The starting design is a 94-residue helical minibinder that lays its second and third helices against stage III sporulation protein SpoAB from Eubacteriales.

The target sequence, which may be one domain of the protein, is: MIVTGTLVGMMKSAEFGGRVKQLEAVLSMIQDIATQIRYRALPLTDLIRQMSVQKDLECLPFLKQCAKNCEEGMAFPDAWEQSVGKQGKKSYLKEKDLSILYAFGSGLGTTDVEGQLANCHLHGKLVEESLKQARADRDGMGRLYSTLGILAGIGAAIVFA

The starting binder is: GIEEIKKLYLENAKGIEETEKKYGEKFKDGGSHNSIKYNLMMSVLKELLKLQKEIYESAKENEDSDLFPFYEEMSEAAYAASVAIRKAIEKIAN

A model of the two together, with the target as the first chain:
Amino acid sequence: MIVTGTLVGMMKSAEFGGRVKQLEAVLSMIQDIATQIRYRALPLTDLIRQMSVQKDLECLPFLKQCAKNCEEGMAFPDAWEQSVGKQGKKSYLKEKDLSILYAFGSGLGTTDVEGQLANCHLHGKLVEESLKQARADRDGMGRLYSTLGILAGIGAAIVFA
Amino acid sequence: GIEEIKKLYLENAKGIEETEKKYGEKFKDGGSHNSIKYNLMMSVLKELLKLQKEIYESAKENEDSDLFPFYEEMSEAAYAASVAIRKAIEKIAN
């Protein structure tokens, strides 16, 4: 029973850390998109493909899925929505984080440069707020769960030694 | 709620103190397998108590958070782990 508690503690700790990592990547993605919109005017599908192979964004598997959906001929709004829905449920992101991603994607490619930059700025701020909370949760909750799991594991090792 | 988390922390503190008072002299020399085991288990118990205090303090600051049930879960798990280790001490003492 102590062994089970140690595994649950480690899994919960990984969930909090994973959310922070993924939200950091989402913020970086939004900043990259804003930069490309401002200076390059790349087609949206080319930008998604480029981001899908970036090392710092690899923890966001929906980018590869979205790129694949677009290559198969799916319109970007549907490609984004389906990829976030499918891959997002496998992620450490909360539903409120996923809602930000859905809304962000629905605003891409629908307006002029100023409108798209406003979309990036708005959702970047929302992600920053979620990231602040996720870091607080990791630092408090993830640490507590990790410590509990370690102590339970050490206790079990001593008891059965 | 928060009162239950506080209760589990205080009950665990009392239980650890009673265990040390009851069996501390028996394992005082520290040279046998069981004396080494006792001292290690007491160290884990003291760290578990420190963790329970941290859980309680964090829960107090987050009483209205949607994460509060996780603090309750952790408090109960830490208490259960302490009880299990205290029972293991009783077995090696008898």

All structures and binding effects here are computed rather than measured, so any of them could be mistaken.

The binder covers a mostly hydrophobic helical stretch of the target, from M141 to V159. On binder helix 2, K37, L40 and M41 gather around target I158, while E47, L48 and L51 meet target L151, and E54 forms a salt bridge with target R143. On helix 3, L67, F70, Y71 and M74 cover the patch made by target M141, L144 and Y145, and binder E73 hydrogen-bonds to that tyrosine. Each mutant is built on the template, meaning the best design so far, and compared with it.

## A77N

Does A77N enhance binding to the target? No, predicted binding is unaltered. Binder A77, on helix 3, only grazes target L148, and asparagine does the same. The added amide finds no partner, and the template keeps its alanine.

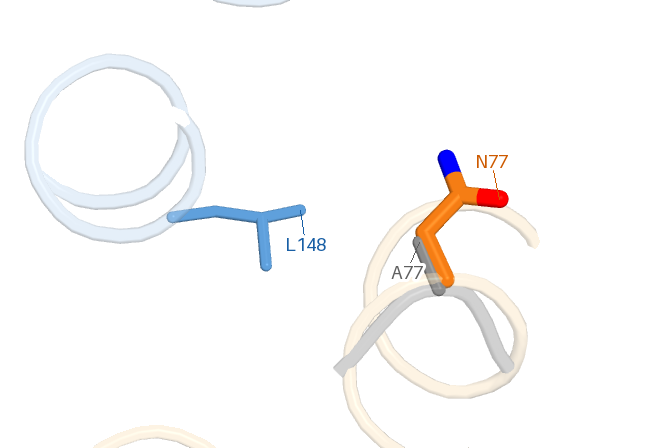
A77N beside target L148, with the old side chain in gray, the new one in orange and the target in blue. Here and below, any dashes link polar atoms that lie close in one sampled model; a bond that most other predictions lack is treated as absent in the text.

## F70W

What is the call on F70W: keep, cut or indifferent? Indifferent, since modelled binding is flat. Binder F70 rests against target M141 and Y145. Tryptophan retains both, reaches target K12 and F16, and adds a backbone hydrogen bond to Y145. Elsewhere, binder I55 loses target L144 and binder M74 loses target L148, so gains and losses may cancel. The edit is set aside.

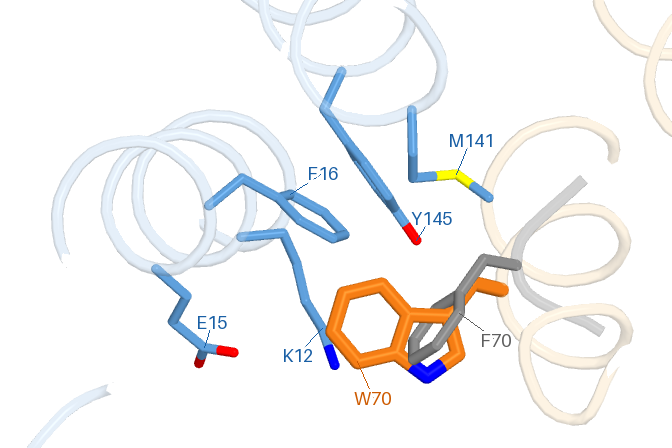
F70W with target K12, E15, F16, M141 and Y145.

## A78Y

Does A78Y cost us anything in binding? Yes, binding is predicted to weaken. Alanine at this helix 3 position only brushes target L148. Tyrosine presses against that leucine and hydrogen-bonds to the backbone of target L144 and L148. However, binder L51 loses its packing with target L148 and L151, as does binder K37 with target V159. The bulky ring probably pushes helix 2 out of its close fit, so A78 stays.

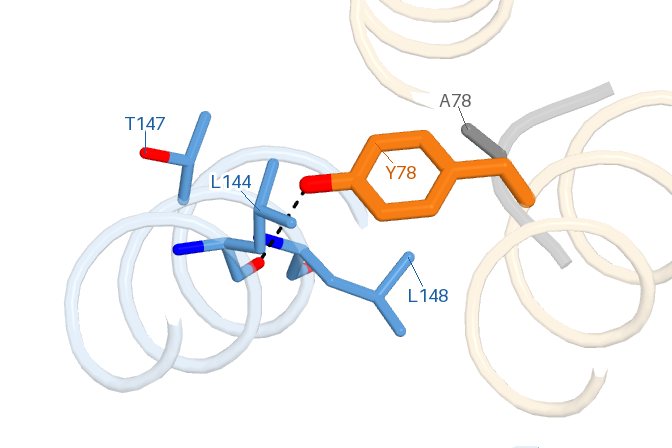
A78Y with target L144, T147 and L148.

## E47D

Is complex formation favored or disfavored by E47D? Neither, according to the prediction. Binder E47 lies against target L151, and aspartate holds that contact with the same charge and one less methylene. The extra reach seems unnecessary, and the template is unchanged.

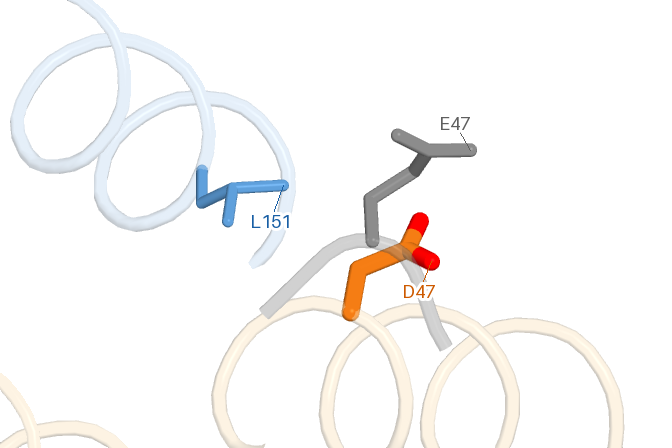
E47D next to target L151.

## F70N

How does predicted affinity change with F70N? It rises. Asparagine still sits against target M141 and Y145, as phenylalanine does, but it also hydrogen-bonds to Y145 through both its side chain and its backbone. Binder I55 loses contact with target L144.

A tyrosine offers a polar hydroxyl as well as a ring, and a small amide can make use of it. Since tryptophan makes a backbone bond here without a predicted gain, the side-chain bond is the likelier explanation. F70N joins the template.

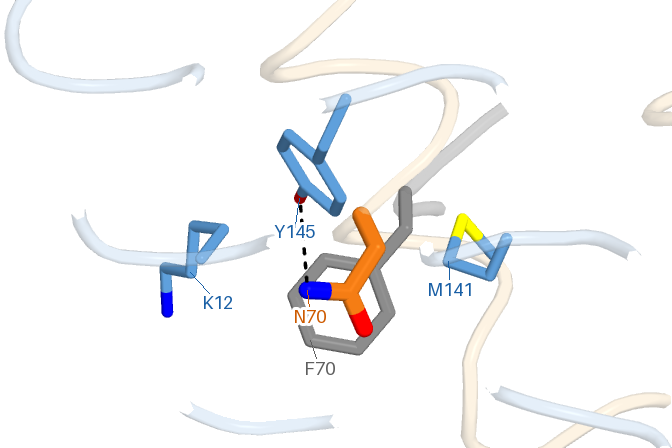
F70N with target K12, M141 and Y145.

## P69D

Does the P69D mutant bind the target better? No, computed binding is about the same. Neither proline nor aspartate makes a lasting target contact from this spot on helix 3. Binder A84 slips away from target I2 with no evident penalty, and P69 is retained.

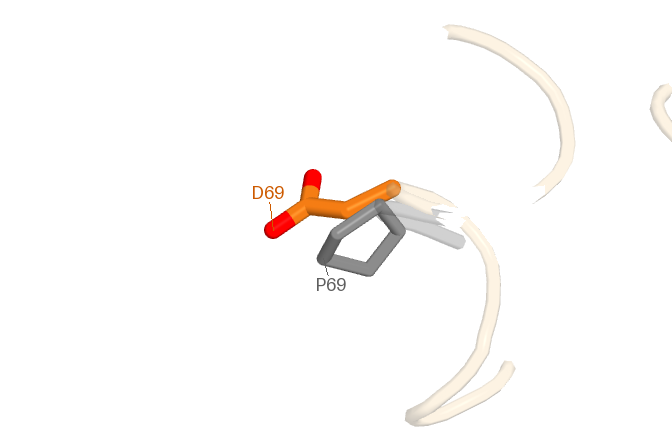
P69D on the binder, with no target residue close enough to draw.

## A81S

Should we keep A81S, cut it or be indifferent? Be indifferent, as predicted binding is flat. On helix 3, alanine's faint contact with target I2 gives way to serine's faint contact with target A152. The new hydroxyl makes no hydrogen bond to the target, and the edit is left behind.

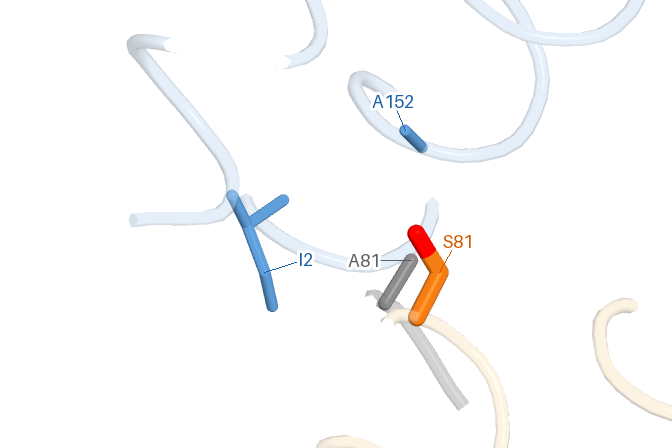
A81S with target I2 and A152.

## E47D on the F70N template

Does E47D cost any binding now that N70 is present? No, binding is expected to hold. Either acid again leans on target L151. Binder L67 loses a contact with target D137, apparently without consequence, and the template keeps E47.

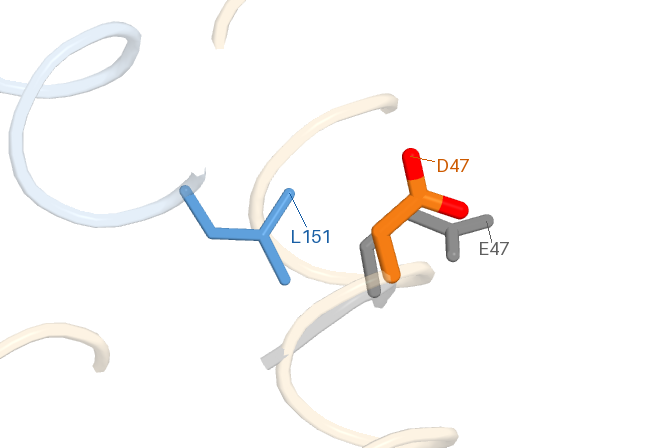
E47D and target L151.

## I85F

Does I85F favor or disfavor the complex? Neither; its formation is unaffected in the model. Binder I85, on helix 3, only skims target I2, G155 and V159, whereas phenylalanine settles against these and A152. Binder M41 also gains target G155, and binder V44 gains target I154.

In exchange, binder K37 loses its hydrogen bond to the backbone of target A161, and binder A88 loses target V159. The ring appears to redistribute the fit without improving it, so I85 remains.

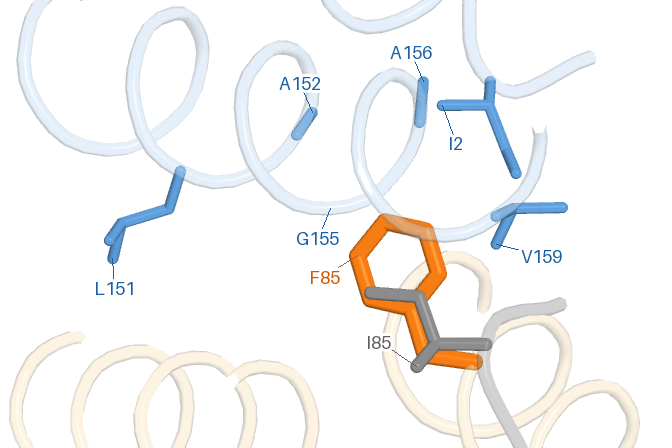
I85F among target I2, L151, A152, G155, A156 and V159.

## E54K

What happens to predicted affinity with E54K? It holds steady. Reversing this helix 2 charge removes the salt bridge to target R143 and leaves a lysine in glancing contact with target L144. The bridge seems to contribute little, as is common where water competes for charged groups. The template retains E54.

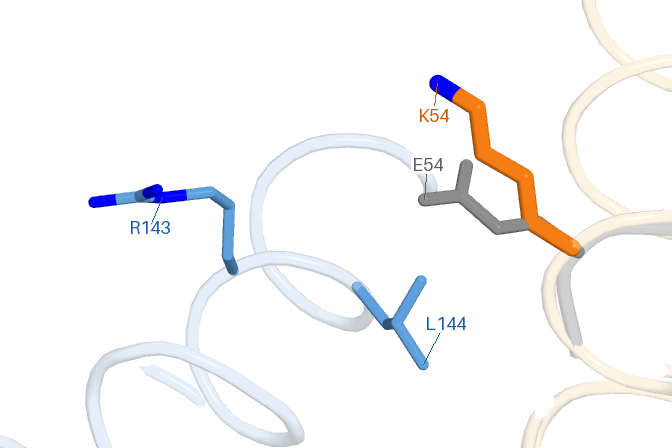
E54K with target R143 and L144.

## M74L

Does M74L enhance binding to the target? Yes, it enhances predicted binding. In the current template, binder M74 on helix 3 touches target M141, L144 and Y145. Leucine keeps L144 and Y145 but trades M141 for L148.

Both side chains are hydrophobic, so shape is the likely difference. Branched leucine may nest better among the target's leucines, and it has less flexibility to give up on binding. The template becomes F70N+M74L.

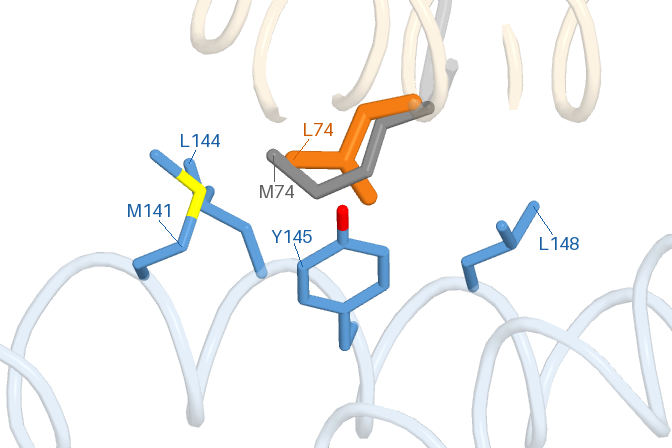
M74L with target M141, L144, Y145 and L148.

## L74E

Keep, cut or indifferent on L74E? Cut, because predicted binding is far worse. Leucine fits against target L144, Y145 and L148, but the glutamate mutant cannot be placed reliably on the target, so its contacts are unknown. A plausible reason is the cost of stripping water from a carboxylate to bury it in an oily patch that accepts methionine and leucine. L74 stays.

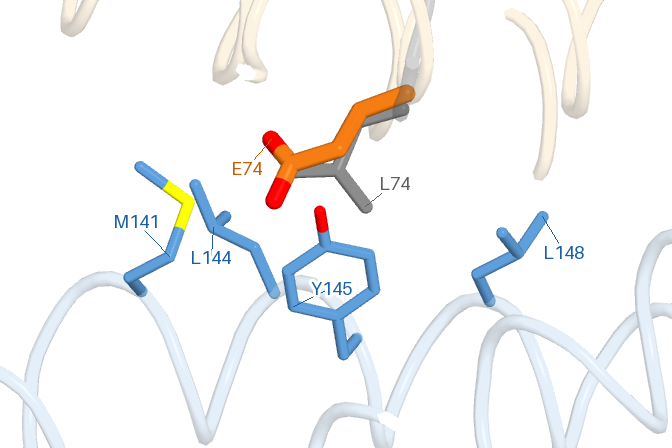
L74E laid onto the template's pose, with target M141, L144, Y145 and L148.

## K37L

Is there a binding cost to K37L? No, modelled binding holds. Binder K37 lies against target I158 and V159 and hydrogen-bonds to the backbone of V159 and A161. Leucine gives all this up except for a light touch on I158, while binder Y71 gains contact with target L144. The lysine's bonds, at the end of the target chain, may be worth little, though the contacts do not settle this. The edit is not adopted.

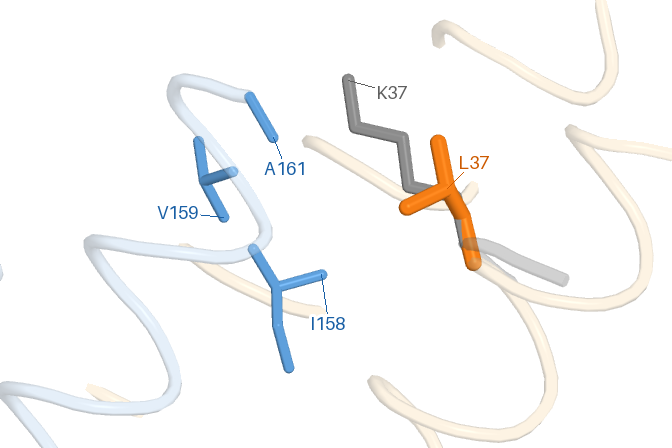
K37L with target I158, V159 and A161.

## D66E

Is complex formation helped or hindered by D66E? Neither, in the prediction. From a binder loop, both aspartate and the longer glutamate form a salt bridge with target K94. Binder Y71 picks up target L144 with no clear benefit, and D66 remains.

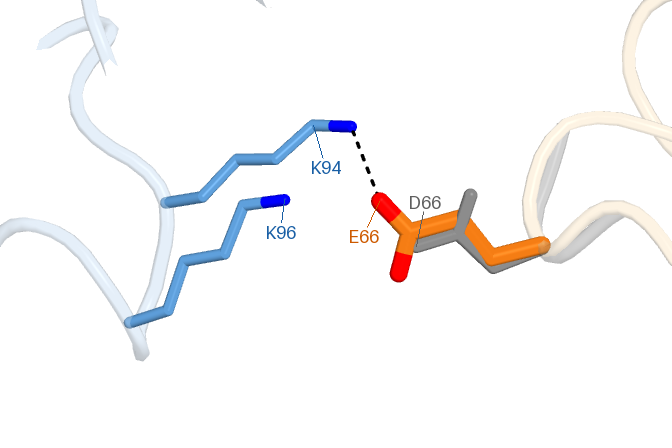
D66E with target K94 and K96.

## N70D

Which way does predicted affinity move with N70D? It stays level. Aspartate preserves the packing against target M141 and Y145 and the side-chain hydrogen bond to Y145, though the backbone bond goes. It gains a salt bridge to target K12 as binder E73 loses its own, so that lysine simply changes partners. This fits the idea that a short polar side chain bonding to Y145 is what helps here. The template keeps N70.

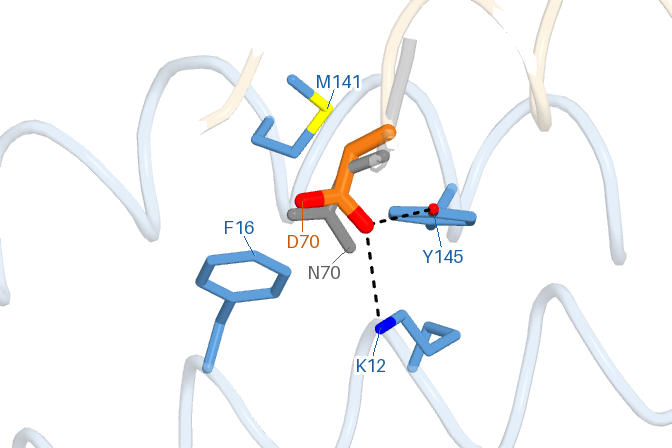
N70D with target K12, F16, M141 and Y145.

## M41F

Does M41F strengthen binding? No, computed binding is essentially unaltered. Methionine and phenylalanine both meet target I158 and V159 from helix 2. Binder K37 gains a hydrogen bond to the backbone of target I158 and binder V44 reaches target I154, but binder A88 loses target V159. The site seems to tolerate the ring without rewarding it, and M41 stays.

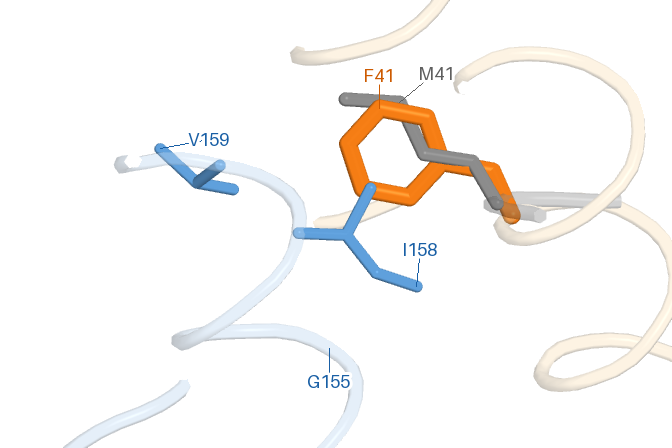
M41F with target G155, I158 and V159.

## The resulting design

The best design is F70N+M74L, which has a confidently modelled interface and is predicted to bind far better than the starting design.

Its sequence is: GIEEIKKLYLENAKGIEETEKKYGEKFKDGGSHNSIKYNLMMSVLKELLKLQKEIYESAKENEDSDLFPNYEELSEAAYAASVAIRKAIEKIAN

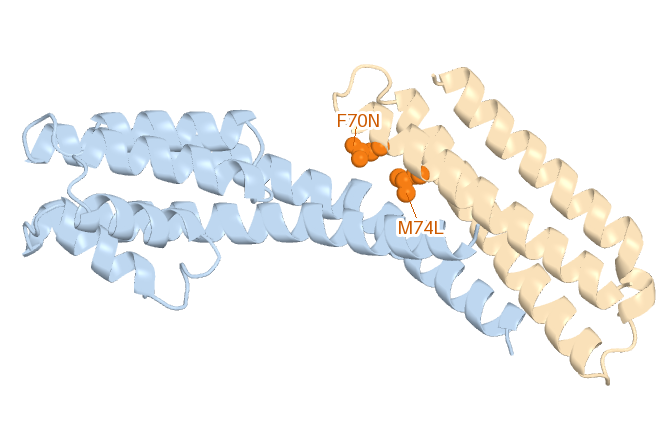
The whole final complex, with the target in pale blue, the binder in pale orange and the side chains changed by F70N+M74L as orange spheres.

## What this target wants

The predictions favor a hydrophobic face laid along target M141 to V159. On binder helix 2, L48 and L51 cover the middle around target L151, and L40 and M41 cover target I158. Those binder leucines are never edited, so their importance is inferred from the structure alone.

The clearest preferences lie on helix 3. Binder position 74 favors a hydrophobic side chain against target L144, Y145 and L148, with leucine ahead of methionine. Position 70 favors a short polar one, asparagine or aspartate, that can hydrogen-bond to target Y145. The polar contacts of binder K37 and E54 appear individually dispensable, either acid serves at 47 and 66, and phenylalanine at 41 or 85 brings no predicted gain.

The predictions argue against a bulky residue such as tyrosine at binder position 78, where alanine seems to leave room for helix 2 to sit close, and most strongly against a negative charge at position 74.